# Residue changes in a nanobody against RutC, and what they did at the modelled interface

The target is RutC, the bacterial aminoacrylate peracid reductase.

Target sequence: MARPVRVGNLVEVSGTAAADEQGNILGGDDYYEQTKAALRIIGEGLGQLGAFLEHVVRTRVYLRDPGRWEDAGRAHGEVFGQIRPANTIVGVAGFVDPRILVEVEATAVVEES

Starting nanobody, numbered sequentially from its first residue: QVQLQESGGGLVQAGGSLRLSCAASGSIDDILHMGWYRQAPGKQRELVAAITFKGTTYYANSVKGRFTISRDNAANTVYLQMNSLKPEDTAVYYCNVFARPRGEPFDTYWGQGTQVTVSS

Here is the predicted structure of the unmutated complex.
Amino acid sequence: MARPVRVGNLVEVSGTAAADEQGNILGGDDYYEQTKAALRIIGEGLGQLGAFLEHVVRTRVYLRDPGRWEDAGRAHGEVFGQIRPANTIVGVAGFVDPRILVEVEATAVVEES
Amino acid sequence: QVQLQESGGGLVQAGGSLRLSCAASGSIDDILHMGWYRQAPGKQRELVAAITFKGTTYYANSVKGRFTISRDNAANTVYLQMNSLKPEDTAVYYCNVFARPRGEPFDTYWGQGTQVTVSS
């Protein structure tokens, strides 16, 4: 579940894993599929606050194994290839839940409503 | 690759209702969200309502309780039911989708706009 916070035109989404509300991991043991699911979950969270993926200006992709960056990058590119937010992909020592391969955080800036 | 067909605008008296629809067509792999913006003369375009693929909705404060957004994912169509219309709702209403055409990344697509005029 994505956890967005909005202050004015700025929306920040905390690190989001491919996990549903029951804690099941979506996308199995697959970096591409977990990244794809995480981005969809981010989109749902943004929508609650009147922001959308096309408003994203910054992404950070955290990988359990940075050697799998191309799989995560492909999923990121499918969503953001035209939007082209500033992006960082980096390896981490691990996540709280060992089934998680990828977490993504995002920053969006929306037009005044 | 993505074409938006809007309908349902027009002239209505205050207190009346209109239903806008917008169908997305073309070679579309996915649509993550759909929505409606509006722009009155001399004003900036503003978000009116939006709905995500899973049905999460957002409404501008000025329309809450009067407008309802819905979508039919099988038909790639979004609807805006506008009840209790006020003269302040007069604007050109634009359909907006964030969609992935086959073989392309996601991008934003806009309709041509449909005029809604609410007479007092």
């Amino acid at each position: 579940m994505a956890r967005p916070v909005r202050v004015g035109n700025l929306v920040e989404v905390s690190g989001t894993a491919a996990a549903d509300e029951q804690g099941n991991i979506l996308g199995g043991d697959d970096y591409y599929e977990q990244t794809k699911a995480a981005l969809r979950i981010i989109g749902e969270g943004l929508g609650q606050l009147g922001a959308f993926l096309e408003h994203v200006v910054r992404t950070r992709v955290y990988l359990r194994d940075p050697g799998r960056w191309e799989d995560a990058g492909r999923a990121h590119g499918e969503v953001f290839g035209q939007i082209r937010p500033a992006n960082t992909i980096v390896g981490v020592a691990g996540f709280v839940d060992p089934r998680i391969l990828v977490e993504v955080e995002a920053t969006a800036v929306v037009e005044e409503s | 690759q993505v074409q938006l067909q809007e309908s349902g605008g027009g002239l209505v008296q205050a207190g009346g209702s209109l239903r806008l629809s917008c169908a997305a067509s073309g070679s579309i792999d996915d649509i993550l969200h759909m929505g409606w913006y509006r722009q009155a003369p001399g004003k900036q375009r503003e978000l009116v309502a939006a709905i995500t693929f899973k049905g999460t909705t957002y409404y501008a404060n000025s329309v809450k309780g009067r407008f309802t957004i819905s979508r039919d994912n099988a038909a790639n169509t979004v609807y805006l039911q506008m009840n209790s219309l006020k003269p302040e709702d007069t604007a050109v209403y634009y359909c907006n989708v964030f969609a992935r055409p086959r073989g392309e990344p996601f991008d934003t697509y806009w309709g041509q706009g449909t005029q809604v005029t609410v007479s007092s």

Nobody has measured binding for these designs: the structures and the outcomes described here are all computed predictions.

## Trial 1: P105L

The first change, P105L, was made on the starting nanobody, which served as the first reference. It underperforms in silico by a wide margin, so the reference stayed as it was. P105 sits in CDR3, where it packed against the target's G81 and Q82. With L105, the model no longer gave a trustworthy placement of the nanobody on the target. Leucine is also nonpolar, so greasiness alone was probably not what this spot needed; its different size and shape may have suited the patch less well.

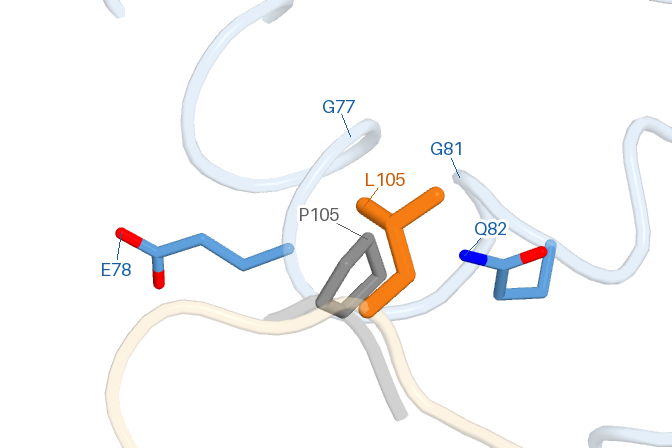
Close-up of P105L, with the old side chain in gray, the new one in orange and the target's G77, E78, G81 and Q82 in blue. In every panel, a dashed line is a polar contact in that particular model; the text follows the consensus of the predictions, so the two can differ.

## Trial 2: F53Q

F53Q in CDR2 is predicted to be very harmful, and the reference was kept. F53 made only slight contact with the target's E44, yet no reliable complex was modelled with Q53. The change swapped a large aromatic side chain for a polar one. That loss of aromatic, nonpolar surface may matter, but the contact seen in the reference is too small to explain so large a drop.

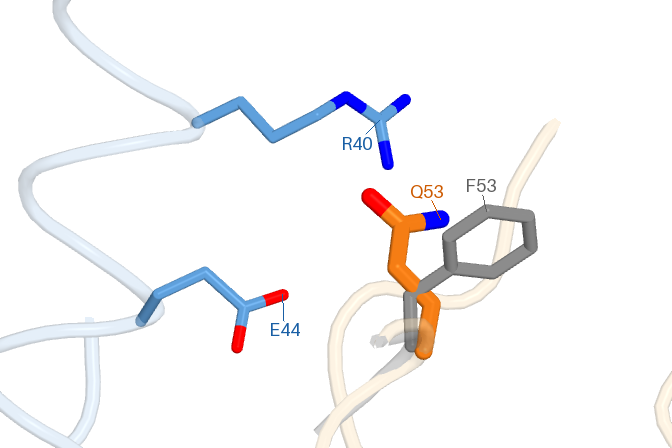
Close-up of F53Q, laid onto the earlier pose, with the target's R40 and E44.

## Trial 3: L32R/Y58F/P105T

This trial joined L32R in CDR1, Y58F in CDR2 and P105T in CDR3. The modelled interface deteriorates severely, and the reference did not move. Before the changes, L32 lightly touched the target's R40 and L53, Y58 packed on L49 and G50, and P105 packed on G81 and Q82. None of these contacts could be confirmed afterward, because the complex itself became uncertain. One plausible contributor is L32R, which puts a positive charge near the target's positively charged R40. The three changes came together, though, so the blame can't be assigned.

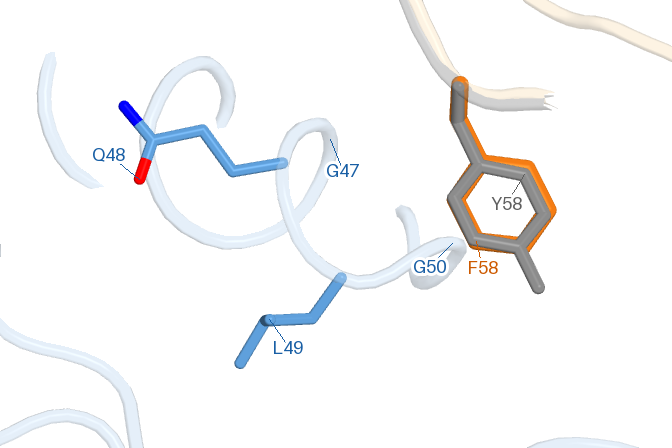
Close-up of Y58F, laid onto the earlier pose, with the target's G47, Q48, L49 and G50.

## Trial 4: K54D/F106Y/D107N

K54D in CDR2 was combined with F106Y and D107N in CDR3. The set is computed to be strongly unfavorable, leaving the reference in place. K54 had packed on the target's E44 and made a backbone H-bond to it. F106 shared a backbone-backbone H-bond with E78 and packed on V79, while D107 packed on Q82. With all three replaced, the predicted complex lost its definition. K54D sets a negative charge beside the negative E44, which could cause repulsion, but the trial does not separate that from the CDR3 changes.

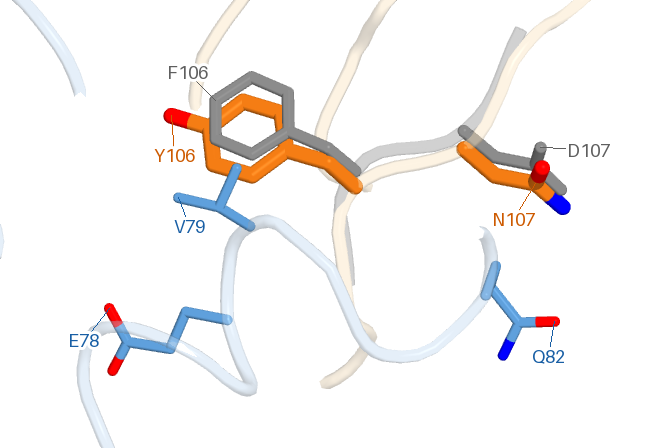
Close-up of F106Y and D107N, with the target's E78, V79 and Q82.

## Trial 5: Y58T

Y58T, a single change in CDR2, brings a large predicted loss, and the reference carried on unchanged. Y58 packed on the target's L49 and G50, a leucine and a glycine in neighboring positions. With T58 the model could not settle on a dependable pose. Threonine is much smaller and has no aromatic ring, so the likely reason is that it could not cover the same surface.

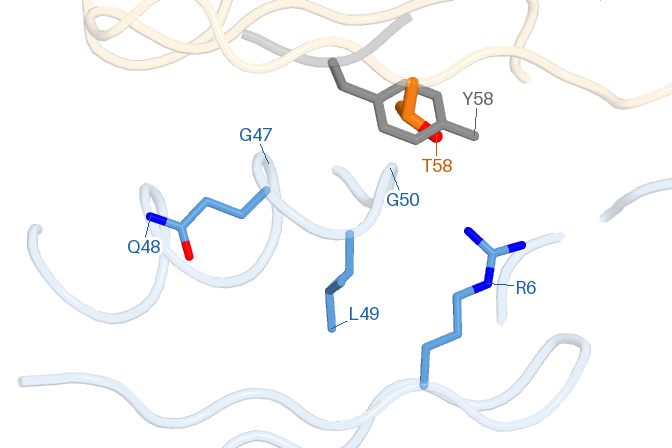
Close-up of Y58T, with the target's R6, G47, Q48, L49 and G50.

## Trial 6: D30Y

D30Y in CDR1 underperforms in silico, again by a wide margin, and was not carried forward. In the reference, D30 formed a salt bridge with the target's R40. Tyrosine has no negative charge to offer that arginine, and the modelled complex was no longer reliable. Losing the charge pairing is the simplest explanation, though tyrosine is also much bulkier than aspartate.

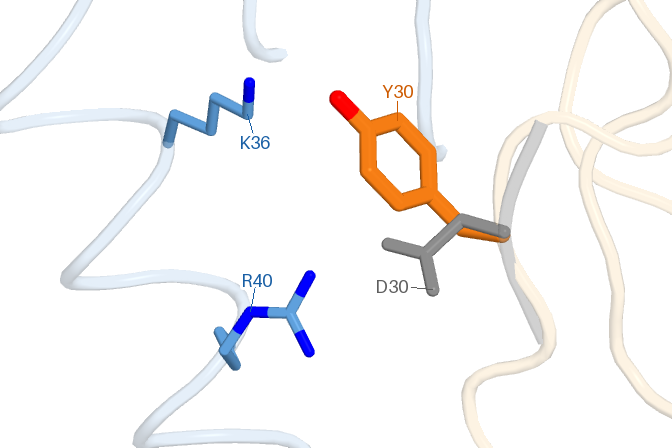
Close-up of D30Y, laid onto the earlier pose, with the target's K36 and R40.

## Trial 7: L32K/R100Y/D107E

Here L32K in CDR1 accompanied R100Y and D107E in CDR3. The combination is predicted to be very harmful, so the reference held. L32 had lightly touched the target's R40 and L53, R100 had packed on E78 and formed a salt bridge with it, and D107 had packed on Q82. No dependable set of contacts replaced them. R100Y removes the positive charge that paired with E78, while L32K adds one near R40. Either could hurt, but neither was tested alone.

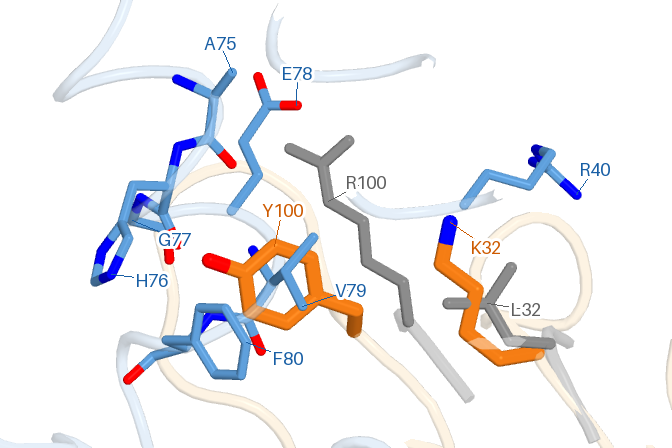
Close-up of R100Y and L32K, laid onto the earlier pose, with the target's R40, A75, H76, G77, E78, V79 and F80.

## Trial 8: K54R

K54R in CDR2 is computed to be strongly unfavorable, and the reference remained the same. K54 packed on the target's E44 and gave it a backbone H-bond. Arginine keeps the positive charge, so a lost charge cannot be the cause. Its larger side chain may have been harder to accommodate here; whatever the reason, the model did not return a confident complex.

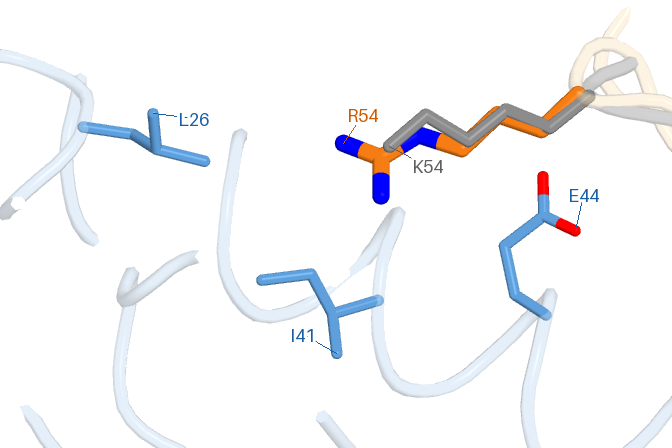
Close-up of K54R, with the target's L26, I41 and E44.

## Trial 9: T52G

T52G in CDR2 outperforms the reference in silico by a plain margin, and it became the new reference. On paper it gave something up: T52 had packed on the target's E44 and H-bonded to it, while G52 only grazes that residue. In exchange, the neighboring F53 gained a backbone H-bond to E44. Glycine has no side chain to take up room, which may have let this stretch of CDR2 settle differently against the helix carrying E44.

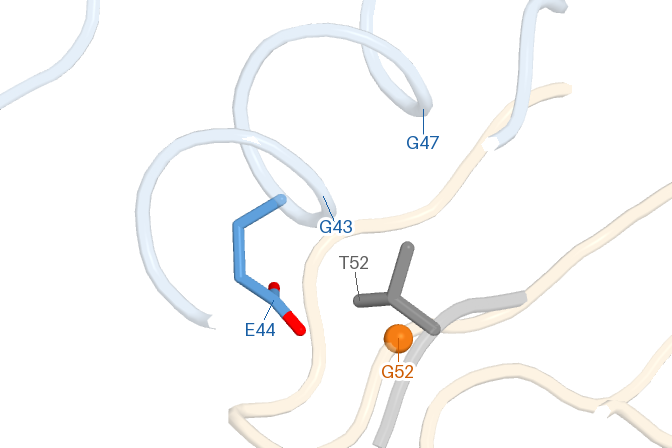
Close-up of T52G, with the target's G43, E44 and G47.

## Trial 10: F53S

F53S, made on the G52 reference, brings a large predicted loss and was dropped. F53 now held a backbone H-bond to the target's E44. Serine has a backbone too, so the damage probably came from losing the large aromatic side chain, even though that side chain shows little direct contact. The modelled pose did not survive the change with any certainty.

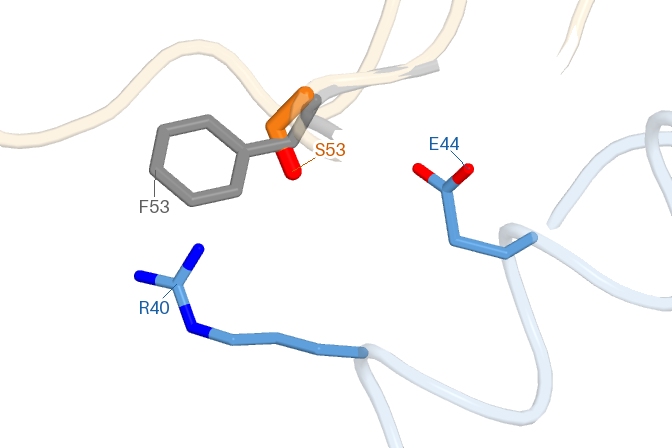
Close-up of F53S, laid onto the earlier pose, with the target's R40 and E44.

## Trial 11: F53S/R100Q/P105S

F53S appeared again, this time with R100Q and P105S in CDR3. The modelled interface deteriorates badly, and the reference stayed put. F53 had its backbone H-bond to the target's E44, R100 packed on E78, and P105 packed on G81. The new side chains yielded no trustworthy arrangement. F53S had already been harmful by itself, which may be enough to account for the result, so this trial says little about R100Q or P105S.

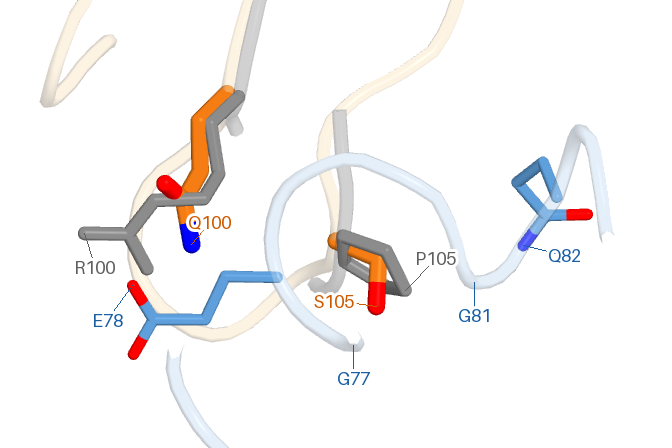
Close-up of P105S and R100Q, laid onto the earlier pose, with the target's G77, E78, G81 and Q82.

## Trial 12: F98Y/P105Y/F106L

Three CDR3 changes, F98Y, P105Y and F106L, were made together. They underperform in silico by a wide margin, and the reference was retained. F98 had packed on the target's L53, E54, V79 and I83, P105 on G81, and F106 on V79, with a backbone-backbone H-bond to E78. The complex could not be modelled with confidence afterward. F98Y adds a polar hydroxyl to a side chain in largely nonpolar surroundings, a possible cost, but this trial cannot single it out.

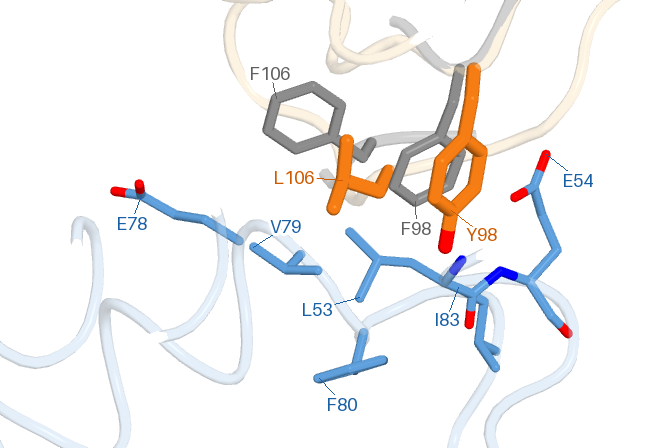
Close-up of F98Y and F106L, laid onto the earlier pose, with the target's L53, E54, E78, V79, F80 and I83.

## Trial 13: G52N/F53I/T108G

G52N and F53I in CDR2 were paired with T108G in CDR3. The trio is predicted to be very harmful, so nothing was carried forward. G52 had grazed the target's E44, F53 had made its backbone H-bond to that residue, and T108 had packed on E54 and H-bonded to it. The variant gave no clear pose. T108G removes the side chain that touched E54, and F53I trades an aromatic group for a smaller aliphatic one. Both are reasonable suspects, and neither is isolated.

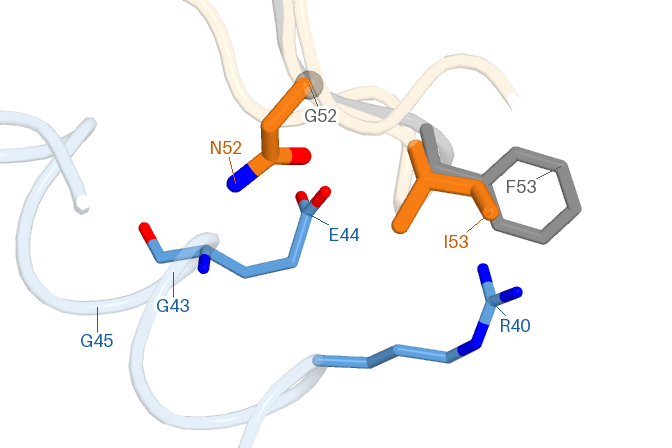
Close-up of G52N and F53I, laid onto the earlier pose, with the target's R40, G43, E44 and G45.

## Trial 14: R102P

R102P in CDR3 brings a large predicted gain, and P102 joined the reference. Neither R102 nor P102 holds a lasting contact with the target, so the contacts do not explain the improvement. An effect on the CDR3 loop itself is possible, but nothing in the contacts demonstrates one.

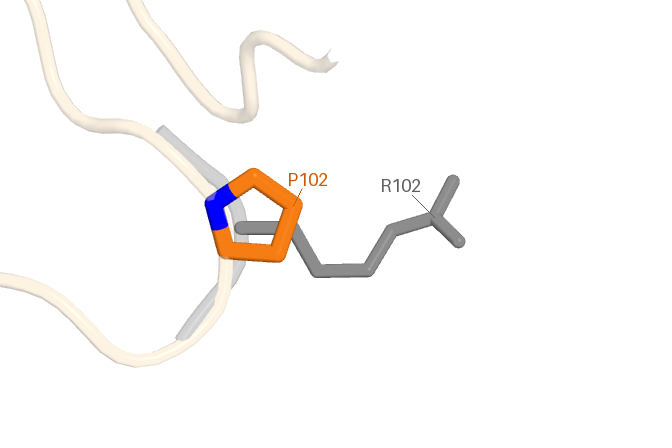
Close-up of R102P, where no target residue lies close enough to be drawn.

## Trial 15: F106N

F106N in CDR3 is computed to be strongly unfavorable, and the reference kept its F106. That residue packed on the target's V79 and shared a backbone-backbone H-bond with E78. Asparagine is smaller and polar, a poor substitute for an aromatic ring against a valine. This mismatch is the likely reason that the model lost its confident pose.

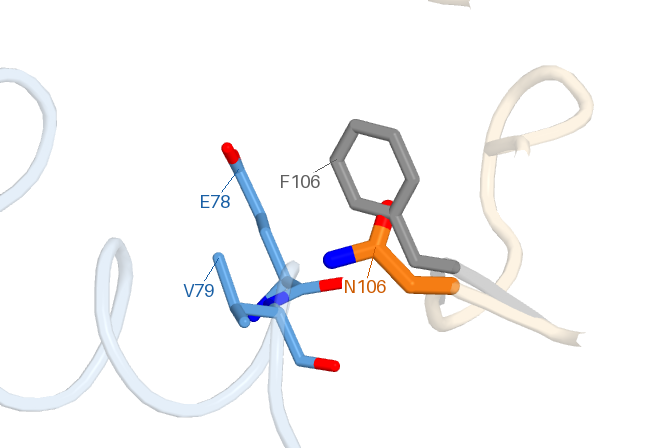
Close-up of F106N, laid onto the earlier pose, with the target's E78 and V79.

## Trial 16: D29F/K54G/D107N

D29F in CDR1, K54G in CDR2 and D107N in CDR3 were introduced together. The modelled interface improves plainly, and all three entered the reference. Position 29 had no lasting target contact before or after. G54 kept the backbone H-bond to the target's E44 but lost the packing that K54 had supplied, and N107 still packed on Q82, as D107 had. P105, itself unchanged, gained packing on E78. The interface evidently tolerated the lysine's removal in this setting, but the gain belongs to the set, not to any one member.

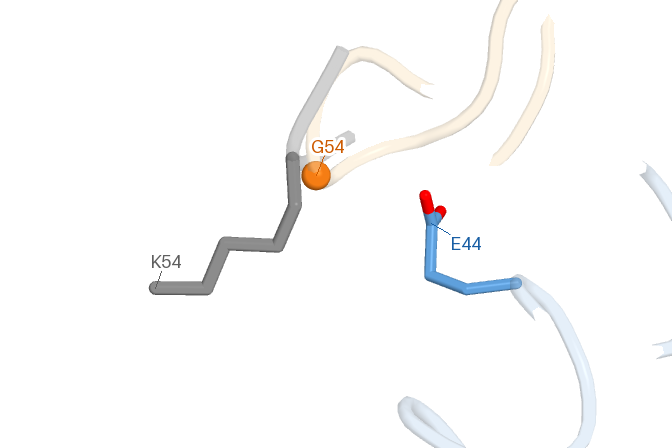
Close-up of K54G, with the target's E44.

## Trial 17: D30N

D30N in CDR1 underperforms the reference in silico, a plain loss but not an extreme one, so D30 was kept. D30 held a salt bridge with the target's R40; N30 merely brushed against it. Asparagine is close to aspartate in size but carries no charge, which makes the missing charge pairing the probable cause.

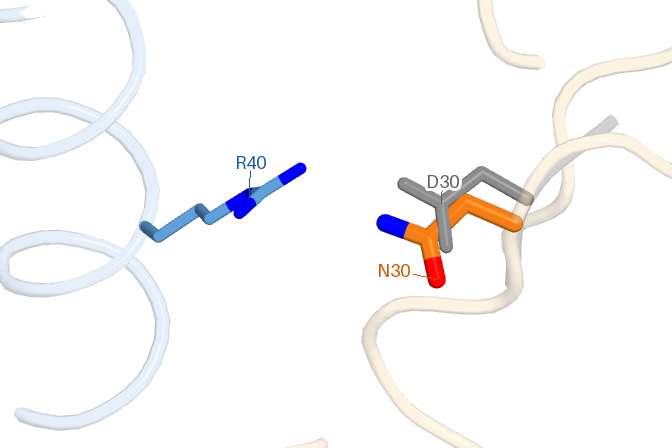
Close-up of D30N, with the target's R40.

## Trial 18: F106L

F106L, now tested alone in CDR3, is predicted to be very harmful, and the reference stood. F106 had packed on the target's V79 and shared a backbone-backbone H-bond with E78. Leucine is nonpolar like phenylalanine, yet no reliable complex emerged. The aromatic ring's size and shape therefore seem to matter here, beyond simple greasiness.

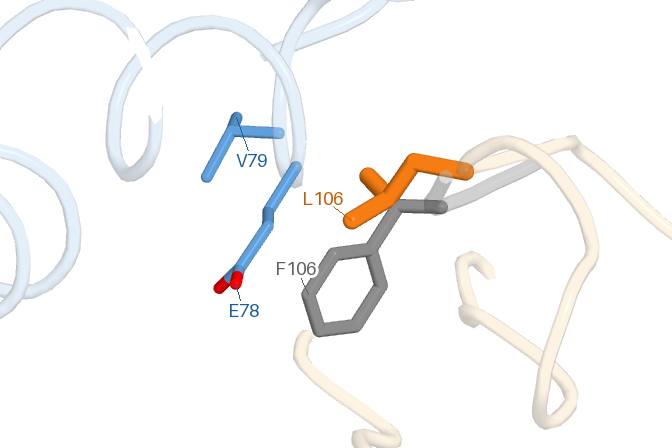
Close-up of F106L, laid onto the earlier pose, with the target's E78 and V79.

## The final design

The best design overall is the reference formed in trial 16. It carries D29F, T52G, K54G, R102P and D107N, and it is predicted to be far better than the starting nanobody.

Final sequence: QVQLQESGGGLVQAGGSLRLSCAASGSIFDILHMGWYRQAPGKQRELVAAIGFGGTTYYANSVKGRFTISRDNAANTVYLQMNSLKPEDTAVYYCNVFARPPGEPFNTYWGQGTQVTVSS

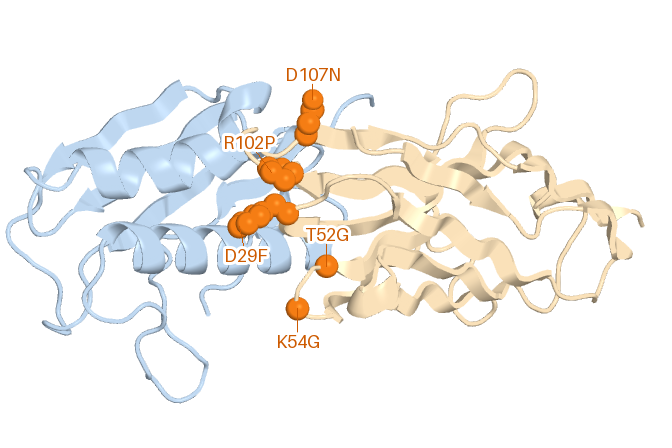
The whole final complex, with the target in pale blue, the binder in pale orange and the side chains that differ from the start as orange spheres.

## What this target wants from a binder

The predictions favor a negative charge at binder position 30, facing the target's R40. Both D30Y and D30N lost ground, and D30N did so with little change in size. Positive charge at position 32, also near R40, looks risky, though L32R and L32K were only tried in groups that failed.

Around the target's E44, they favor small residues at two CDR2 positions and an aromatic one between them. G52 helped by itself. G54 came in with a successful group, while K54R failed alone, so a larger side chain at 54 is best avoided. F53 should stay: glutamine and serine each failed there as single changes, even though its side chain shows little contact. At Y58, which covers the target's L49 and G50, threonine was too poor a replacement; whether phenylalanine would serve remains open.

In CDR3, F106 needs its aromatic side chain against V79, since asparagine and leucine each failed alone. Tyrosine there was never isolated. P105 is best kept, as leucine failed by itself and the other replacements only appeared in failed groups. R100 suits the acidic E78 by charge, and F98 suits the mostly nonpolar patch around L53 and I83, but neither was tested alone. T108, which H-bonds to E54, is equally unresolved. N107 is acceptable in the final design.

P102 is a reminder to look beyond direct contacts: it brought a large predicted gain without touching the target. H33, L47, A50 and T56 also contribute modelled contacts, but they were never changed, so how much each matters is unknown.